The target is nucleoside hydrolase.

Target sequence: MTDYPERWSQVEVTFIDGSIETYQLKVGSSFGRHLAKQAGEDNVLTLLCGPKVHSFPLASVRSWTLSEIEGKPE

Starting minibinder sequence: NFMSAKEAKDRMLRRMLKWLIRRFKAVLKKLPKGNPLRKLVRKLKRVAKKQIKEGKYDQDFTEDAGSFLEHAEEVAAQ

Co-folded model of the target and the binder:
């Protein structure tokens, strides 16, 4: 697949201890509802960030937001 | 936790592919006949089904197919 633009989103995770972490995912804006469904089914929030896999017990997550960003992050 | 990083990645990619397949089916119902995107949609759906059948998941494919699907859905909504 060669010439369709990449879609990038940022996920900001707020943990129950108040800490905040930000992740960039190569996904479009519609991924947020899929992520919510999968997290609810698994009780784990899983984020694929290139070669890295981040998995958080959902109970440790207070909230998260996904928003599409312009272009590939650095 | 009994799931390795590879197993967690594969599980997520499999579920993403299943989700993409449903959306590809829906967009084919909406795209006008003769629209050139229809051929690529069918091809990507076929590749996604093959990855699920074989249990061999490609993150780059899944992410690129997702980006294309967002585009195809925008076109179908016009």

All structures are computed models, and the effects on binding are estimates that no experiment has tested.

With alanine in place of Leu40, on the binder's second helix, the predicted hold on the target is about unchanged. The leucine only grazes the target's Tyr4, and alanine makes no lasting contact, while the binder's Asp64 and Ser67 pick up contacts with that tyrosine. So marginal a contact appears dispensable. The starting design remains the reference, the design on which each change is made until a variant surpasses it.

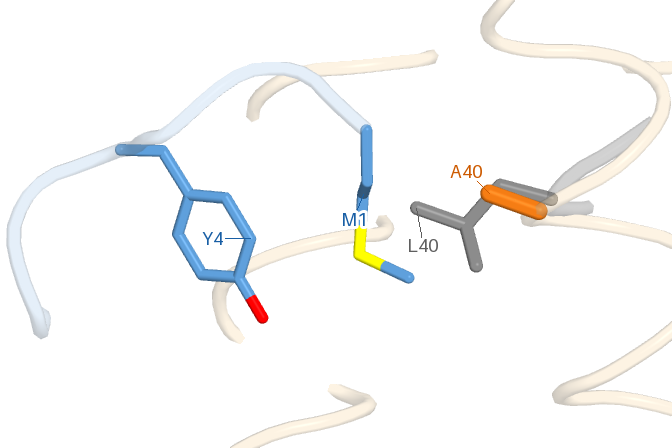
Alanine (orange) in place of Leu40 (gray), with target residues Met1 and Tyr4 in blue. The close-ups each come from a single predicted structure, whose polar contacts are dashed; the text goes by what most predictions agree on, which may be fewer bonds.

Leucine in place of Phe68, on the third helix, would seem to leave predicted affinity where it was. Phenylalanine rests against the target's Tyr4, whereas leucine meets the target's Val27, Phe31 and Leu48 in a different binding pose. One hydrophobic arrangement may be substituting for another, and the change is not kept.

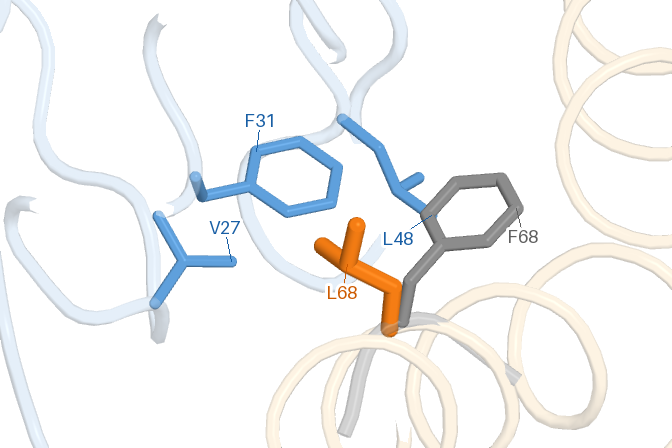
Leucine in place of Phe68 near target Val27, Phe31 and Leu48, with the earlier binder superimposed on the new pose.

The variant with isoleucine in place of Ala8, on the first helix, is predicted to outperform the reference. Alanine scarcely reaches the target's strand residues Val53 and Ser55, but isoleucine packs against Val53. The larger branched side chain probably fills space beside the valine and buries more nonpolar surface. This variant becomes the reference.

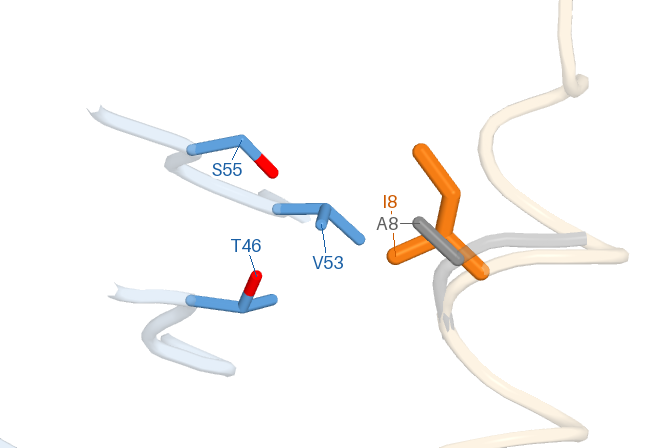
Isoleucine in place of Ala8, with target Thr46, Val53 and Ser55.

With glutamate in place of Lys49, on the second helix, the models suggest that the design may well bind far less tightly than the reference. Neither side chain keeps a contact with the target, yet the binder adopts a different pose. The contacts do not explain the loss, although charge reversal could disturb the binder's own electrostatics. Lys49 stays.

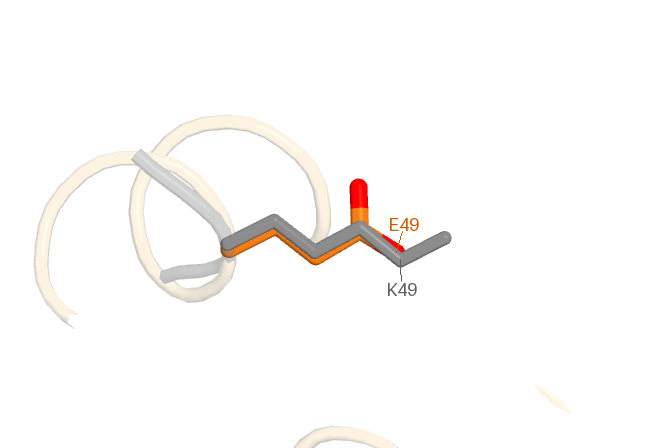
Glutamate in place of Lys49, with the earlier binder superimposed on the new pose and no target residue near enough to show.

With tyrosine in place of Arg15, on the first helix, the modeled binder engages the target less well than the reference does. Arginine forms a salt bridge with the target's Asp42 and both packs against and hydrogen-bonds to its Gln38. Tyrosine lies against target His34 and Gln38 and hydrogen-bonds to the His34 backbone. Even with new contacts from the binder's Met12 and Trp19, this apparently fails to repay the loss of arginine's polar interactions, and Arg15 is retained.

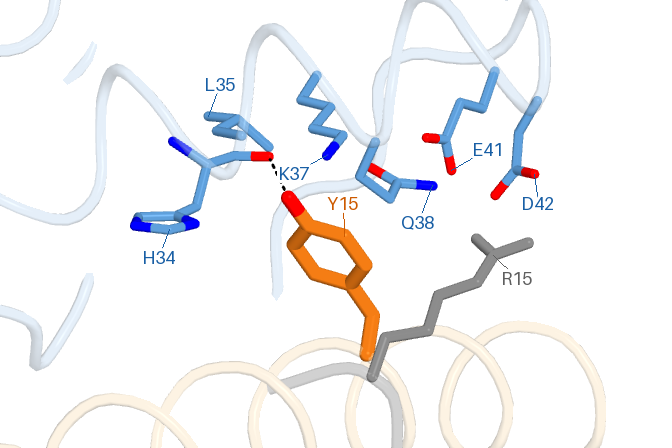
Tyrosine in place of Arg15, with target residues including His34, Gln38 and Asp42.

In the variant with glutamate in place of Ser67, on the third helix, predicted recognition of the target is far poorer. Serine sits against the target's Arg7 and hydrogen-bonds to its backbone. The variant cannot be placed reliably on the target, so its contacts are unknown, but a longer, charged side chain may not fit so close to this loop. The change is discarded.

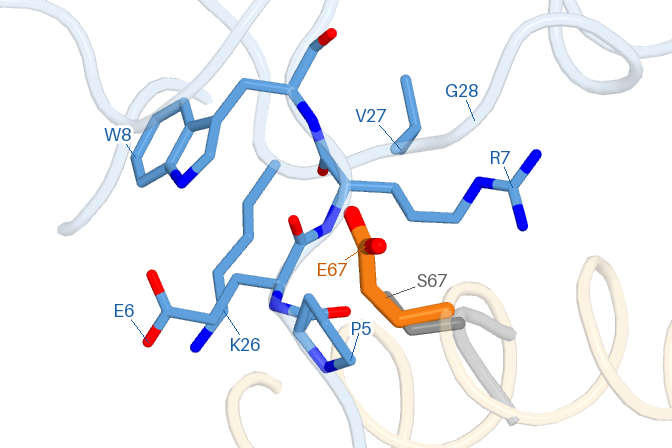
Glutamate in place of Ser67, superimposed on the earlier pose, with target residues including Glu6, Arg7 and Lys26.

With tyrosine in place of Glu74, farther along the third helix, the computed hold on the target is weaker. Glutamate forms a salt bridge with the target's Arg7, while tyrosine finds no stable partner. The loss of that charge pair is the likely cost, and the reference stands.

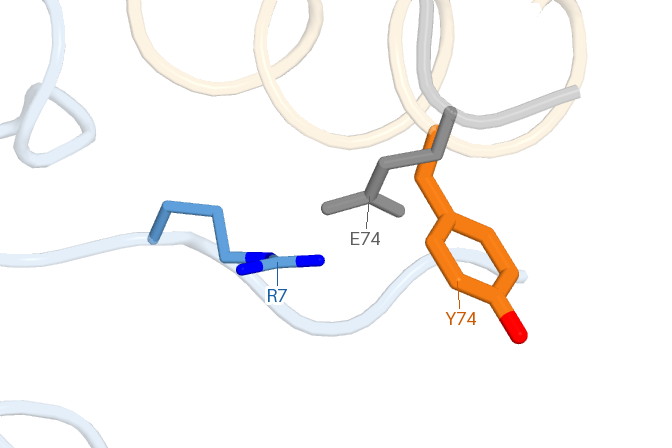
Tyrosine in place of Glu74, with target Arg7.

Isoleucine in place of Arg23, on the first helix, appears to lower the predicted affinity. Arginine hydrogen-bonds to the target's Ser30, whereas the shorter, nonpolar isoleucine has no persistent contact. The binder's Glu70 also comes close to the like-charged target Glu68. Either effect could contribute, and Arg23 is kept.

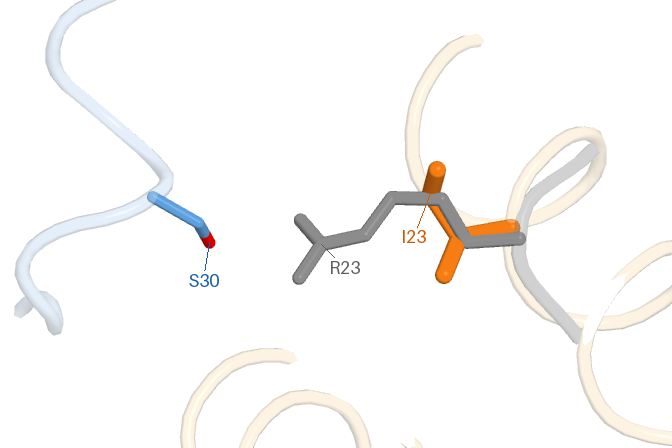
Isoleucine in place of Arg23, with target Ser30.

The variant with tryptophan in place of Lys9, on the first helix, falls far short of the reference in the predictions. Lysine lies across the target's Leu48 and Val53. Tryptophan keeps Val53 but exchanges Leu48 for target Gly50 and Pro51, which suggests that a rigid ring cannot follow the path of a slender chain. A new salt bridge from binder Arg15 to target Glu41 does not rescue the variant, and it is set aside.

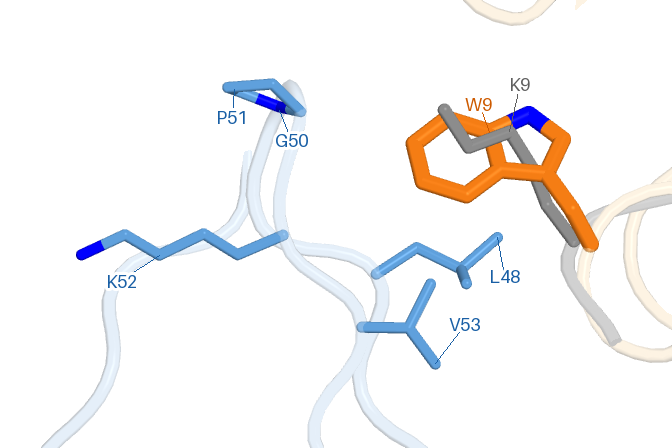
Tryptophan in place of Lys9, with target residues including Leu48, Gly50, Pro51 and Val53.

Taken alone, methionine in place of Gln59, on the third helix, is expected to loosen binding. Glutamine hydrogen-bonds to the backbone of target Gly50, while methionine only packs against that residue and Leu48. Other contacts shift: the binder's Arg15, Glu63 and Ser67 gain partners, but its Ile8, Lys9 and Ser67 lose their packing against target Val53, Leu48 and Arg7, respectively. The cost may therefore extend beyond the missing hydrogen bond. Gln59 stays.

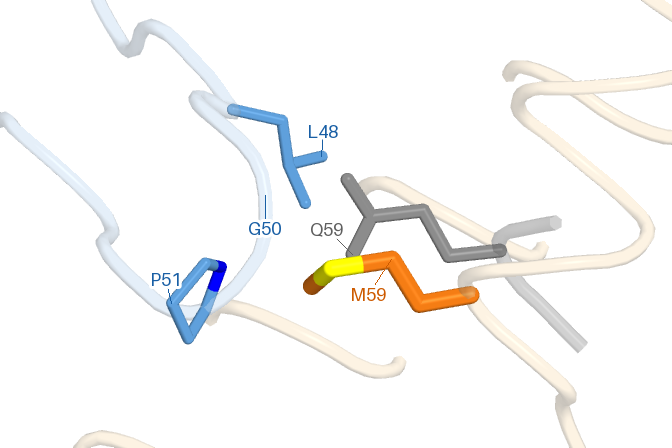
Methionine in place of Gln59, with target Leu48, Gly50 and Pro51.

With arginine in place of Lys9, the target is predicted to be engaged better than by the reference. Arginine lies against target Leu48 and Val53 just as lysine does, so the contacts do not account for the gain. Unlike tryptophan, it preserves a long, flexible chain with a positive tip, which may be what this site suits. This variant, carrying Ile8 and Arg9, becomes the reference.

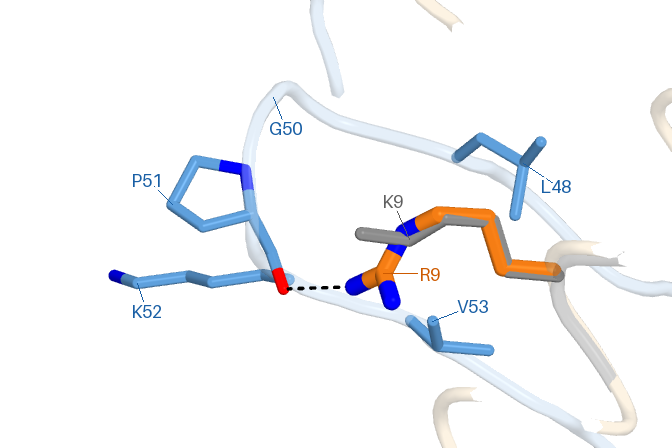
Arginine in place of Lys9, with target residues including Leu48, Lys52 and Val53.

In the variant with tryptophan in place of Arg15, computed recognition is poorer than in the reference. The ring rests along target His34, Lys37 and Gln38, but the salt bridge to Asp42 and the hydrogen bond to Gln38 disappear. Elsewhere, binder Gln59 gains contact with target Leu48, and binder Trp19 loses target Ser30. As with tyrosine, aromatic packing seems a poor exchange for arginine's polar bonds, and the change is dropped.

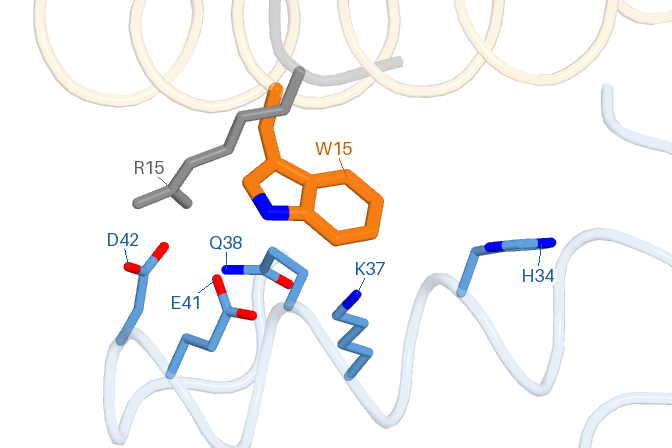
Tryptophan in place of Arg15, with target residues including His34, Lys37, Gln38 and Asp42.

With tyrosine in place of Trp19, on the first helix, the predicted hold is far weaker. Tryptophan spans Ser30, Phe31 and His34 on a target helix, whereas tyrosine reaches only His34. The binder's Glu70 also gains bonds to target Arg7 and Gly28 while approaching the like-charged target Glu68. The smaller ring probably covers too little of the patch, and Trp19 is retained.

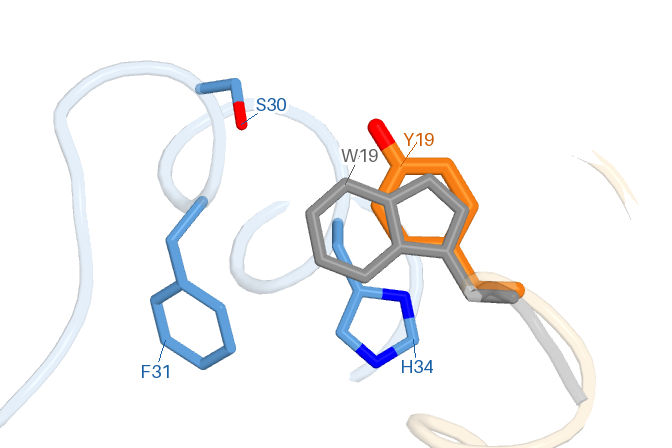
Tyrosine in place of Trp19, with target Ser30, Phe31 and His34.

Tryptophan in place of Leu13, also on the first helix, would seem to leave modeled affinity far lower. Both side chains meet the target's Leu48, so the added bulk brings no new partner. On the binder's third helix, Ser67 and Glu70 gain contacts, and Asp64 comes near the similarly negative target Glu6. The large ring may alter how the whole binder sits. Leu13 stays.

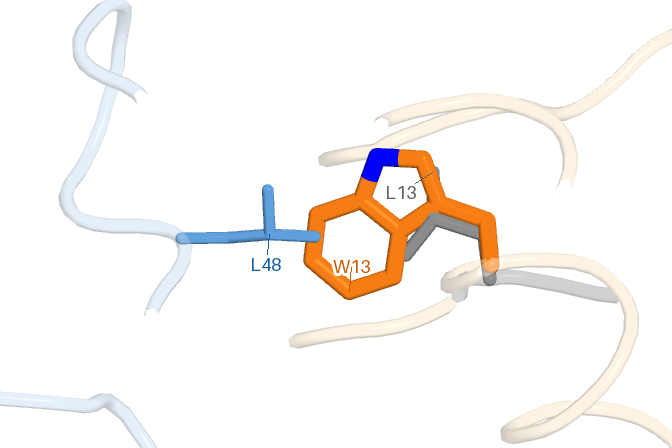
Tryptophan in place of Leu13, with target Leu48.

The variant with alanine in place of Thr62, on the third helix, is predicted to surpass the reference. Neither residue has a sustained contact with the target, so the interface offers no direct explanation. Alanine favors helices more than the beta-branched threonine does, and may steady the segment carrying the binder's Gln59, Glu63 and Asp64. Ala62 joins Ile8 and Arg9 in the reference.

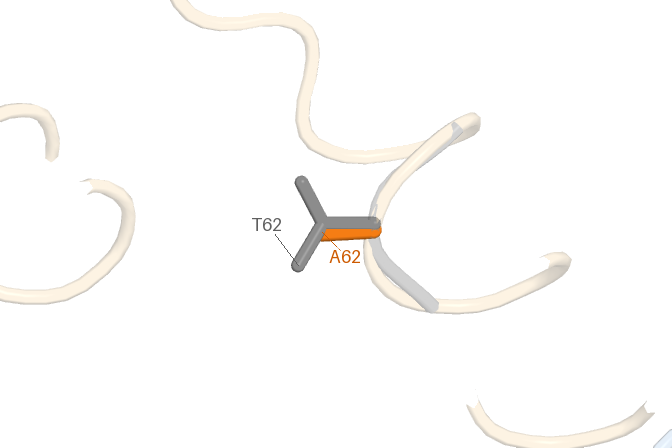
Alanine in place of Thr62, with no target residue near enough to show.

With lysine in place of Glu70, on the third helix, the design is expected to bind far less tightly. Glutamate packs against target Arg7 and Gly28 and hydrogen-bonds to both the backbone and side chain of target Ser30. Lysine keeps Arg7 and bonds to target Ser29 instead, while the binder's Gly66 and Glu73 form new hydrogen bonds. Ser30 lies at the start of a helix, where exposed backbone amides favor a negative acceptor, and lysine presumably cannot fill that role. Glu70 is kept.

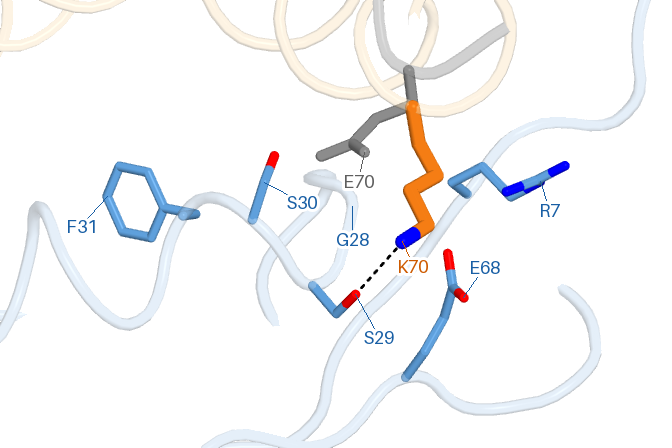
Lysine in place of Glu70, with target residues including Arg7, Gly28, Ser29 and Ser30.

With serine in place of Trp19, the modeled binder engages the target far worse than the reference does. Serine keeps none of the packing against target Ser30, Phe31 and His34, and the binder settles in another pose. Together with the tyrosine result, this suggests that the broad indole ring helps anchor the complex. The reference is unchanged.

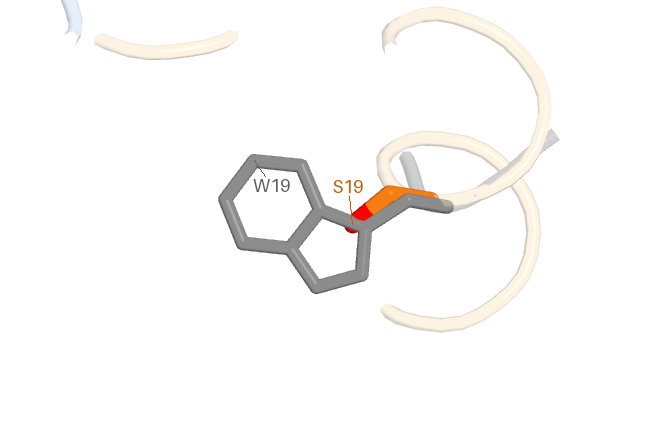
Serine in place of Trp19, with the earlier binder superimposed on the new pose and no target residue near enough to show.

The best design overall carries isoleucine in place of Ala8, arginine in place of Lys9 and alanine in place of Thr62. It is predicted to be far better than the starting design, and its interface is modeled with confidence.

Final sequence: NFMSAKEIRDRMLRRMLKWLIRRFKAVLKKLPKGNPLRKLVRKLKRVAKKQIKEGKYDQDFAEDAGSFLEHAEEVAAQ

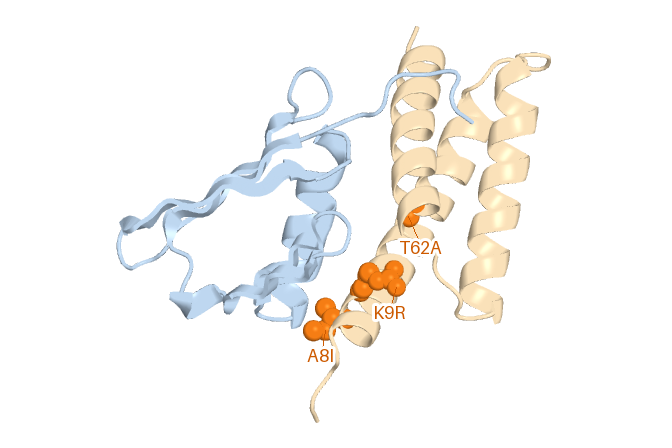
The final complex, with the target in pale blue, the binder in pale orange, and binder Ile8, Arg9 and Ala62 as orange spheres.

The predictions favor a binder that meets this target with its first and third helices. Against the target's strand residues Leu48 and Val53, they favor aliphatic packing, supplied by the binder's Ile8, Met12, Leu13 and the stem of Arg9. Against the target helix running from Ser30 toward Asp42, they favor a broad tryptophan ring at binder position 19, flanked by arginines at 15 and 23 that make polar bonds. On the third helix, they favor hydrogen bonds to the target backbone from Gln59, a compact Ser67 and an acidic Glu70, with Glu74 pairing with target Arg7. Away from the interface, alanine is preferred to threonine at binder position 62.

The changes to avoid in the binder, by the same predictions, are tryptophan at 9 or 13, aromatic rings at 15 or 74, a smaller side chain at 19, nonpolar replacements at 23 or 59, glutamate at 67, and charge reversal at 70 or even at 49, which has no lasting contact with the target.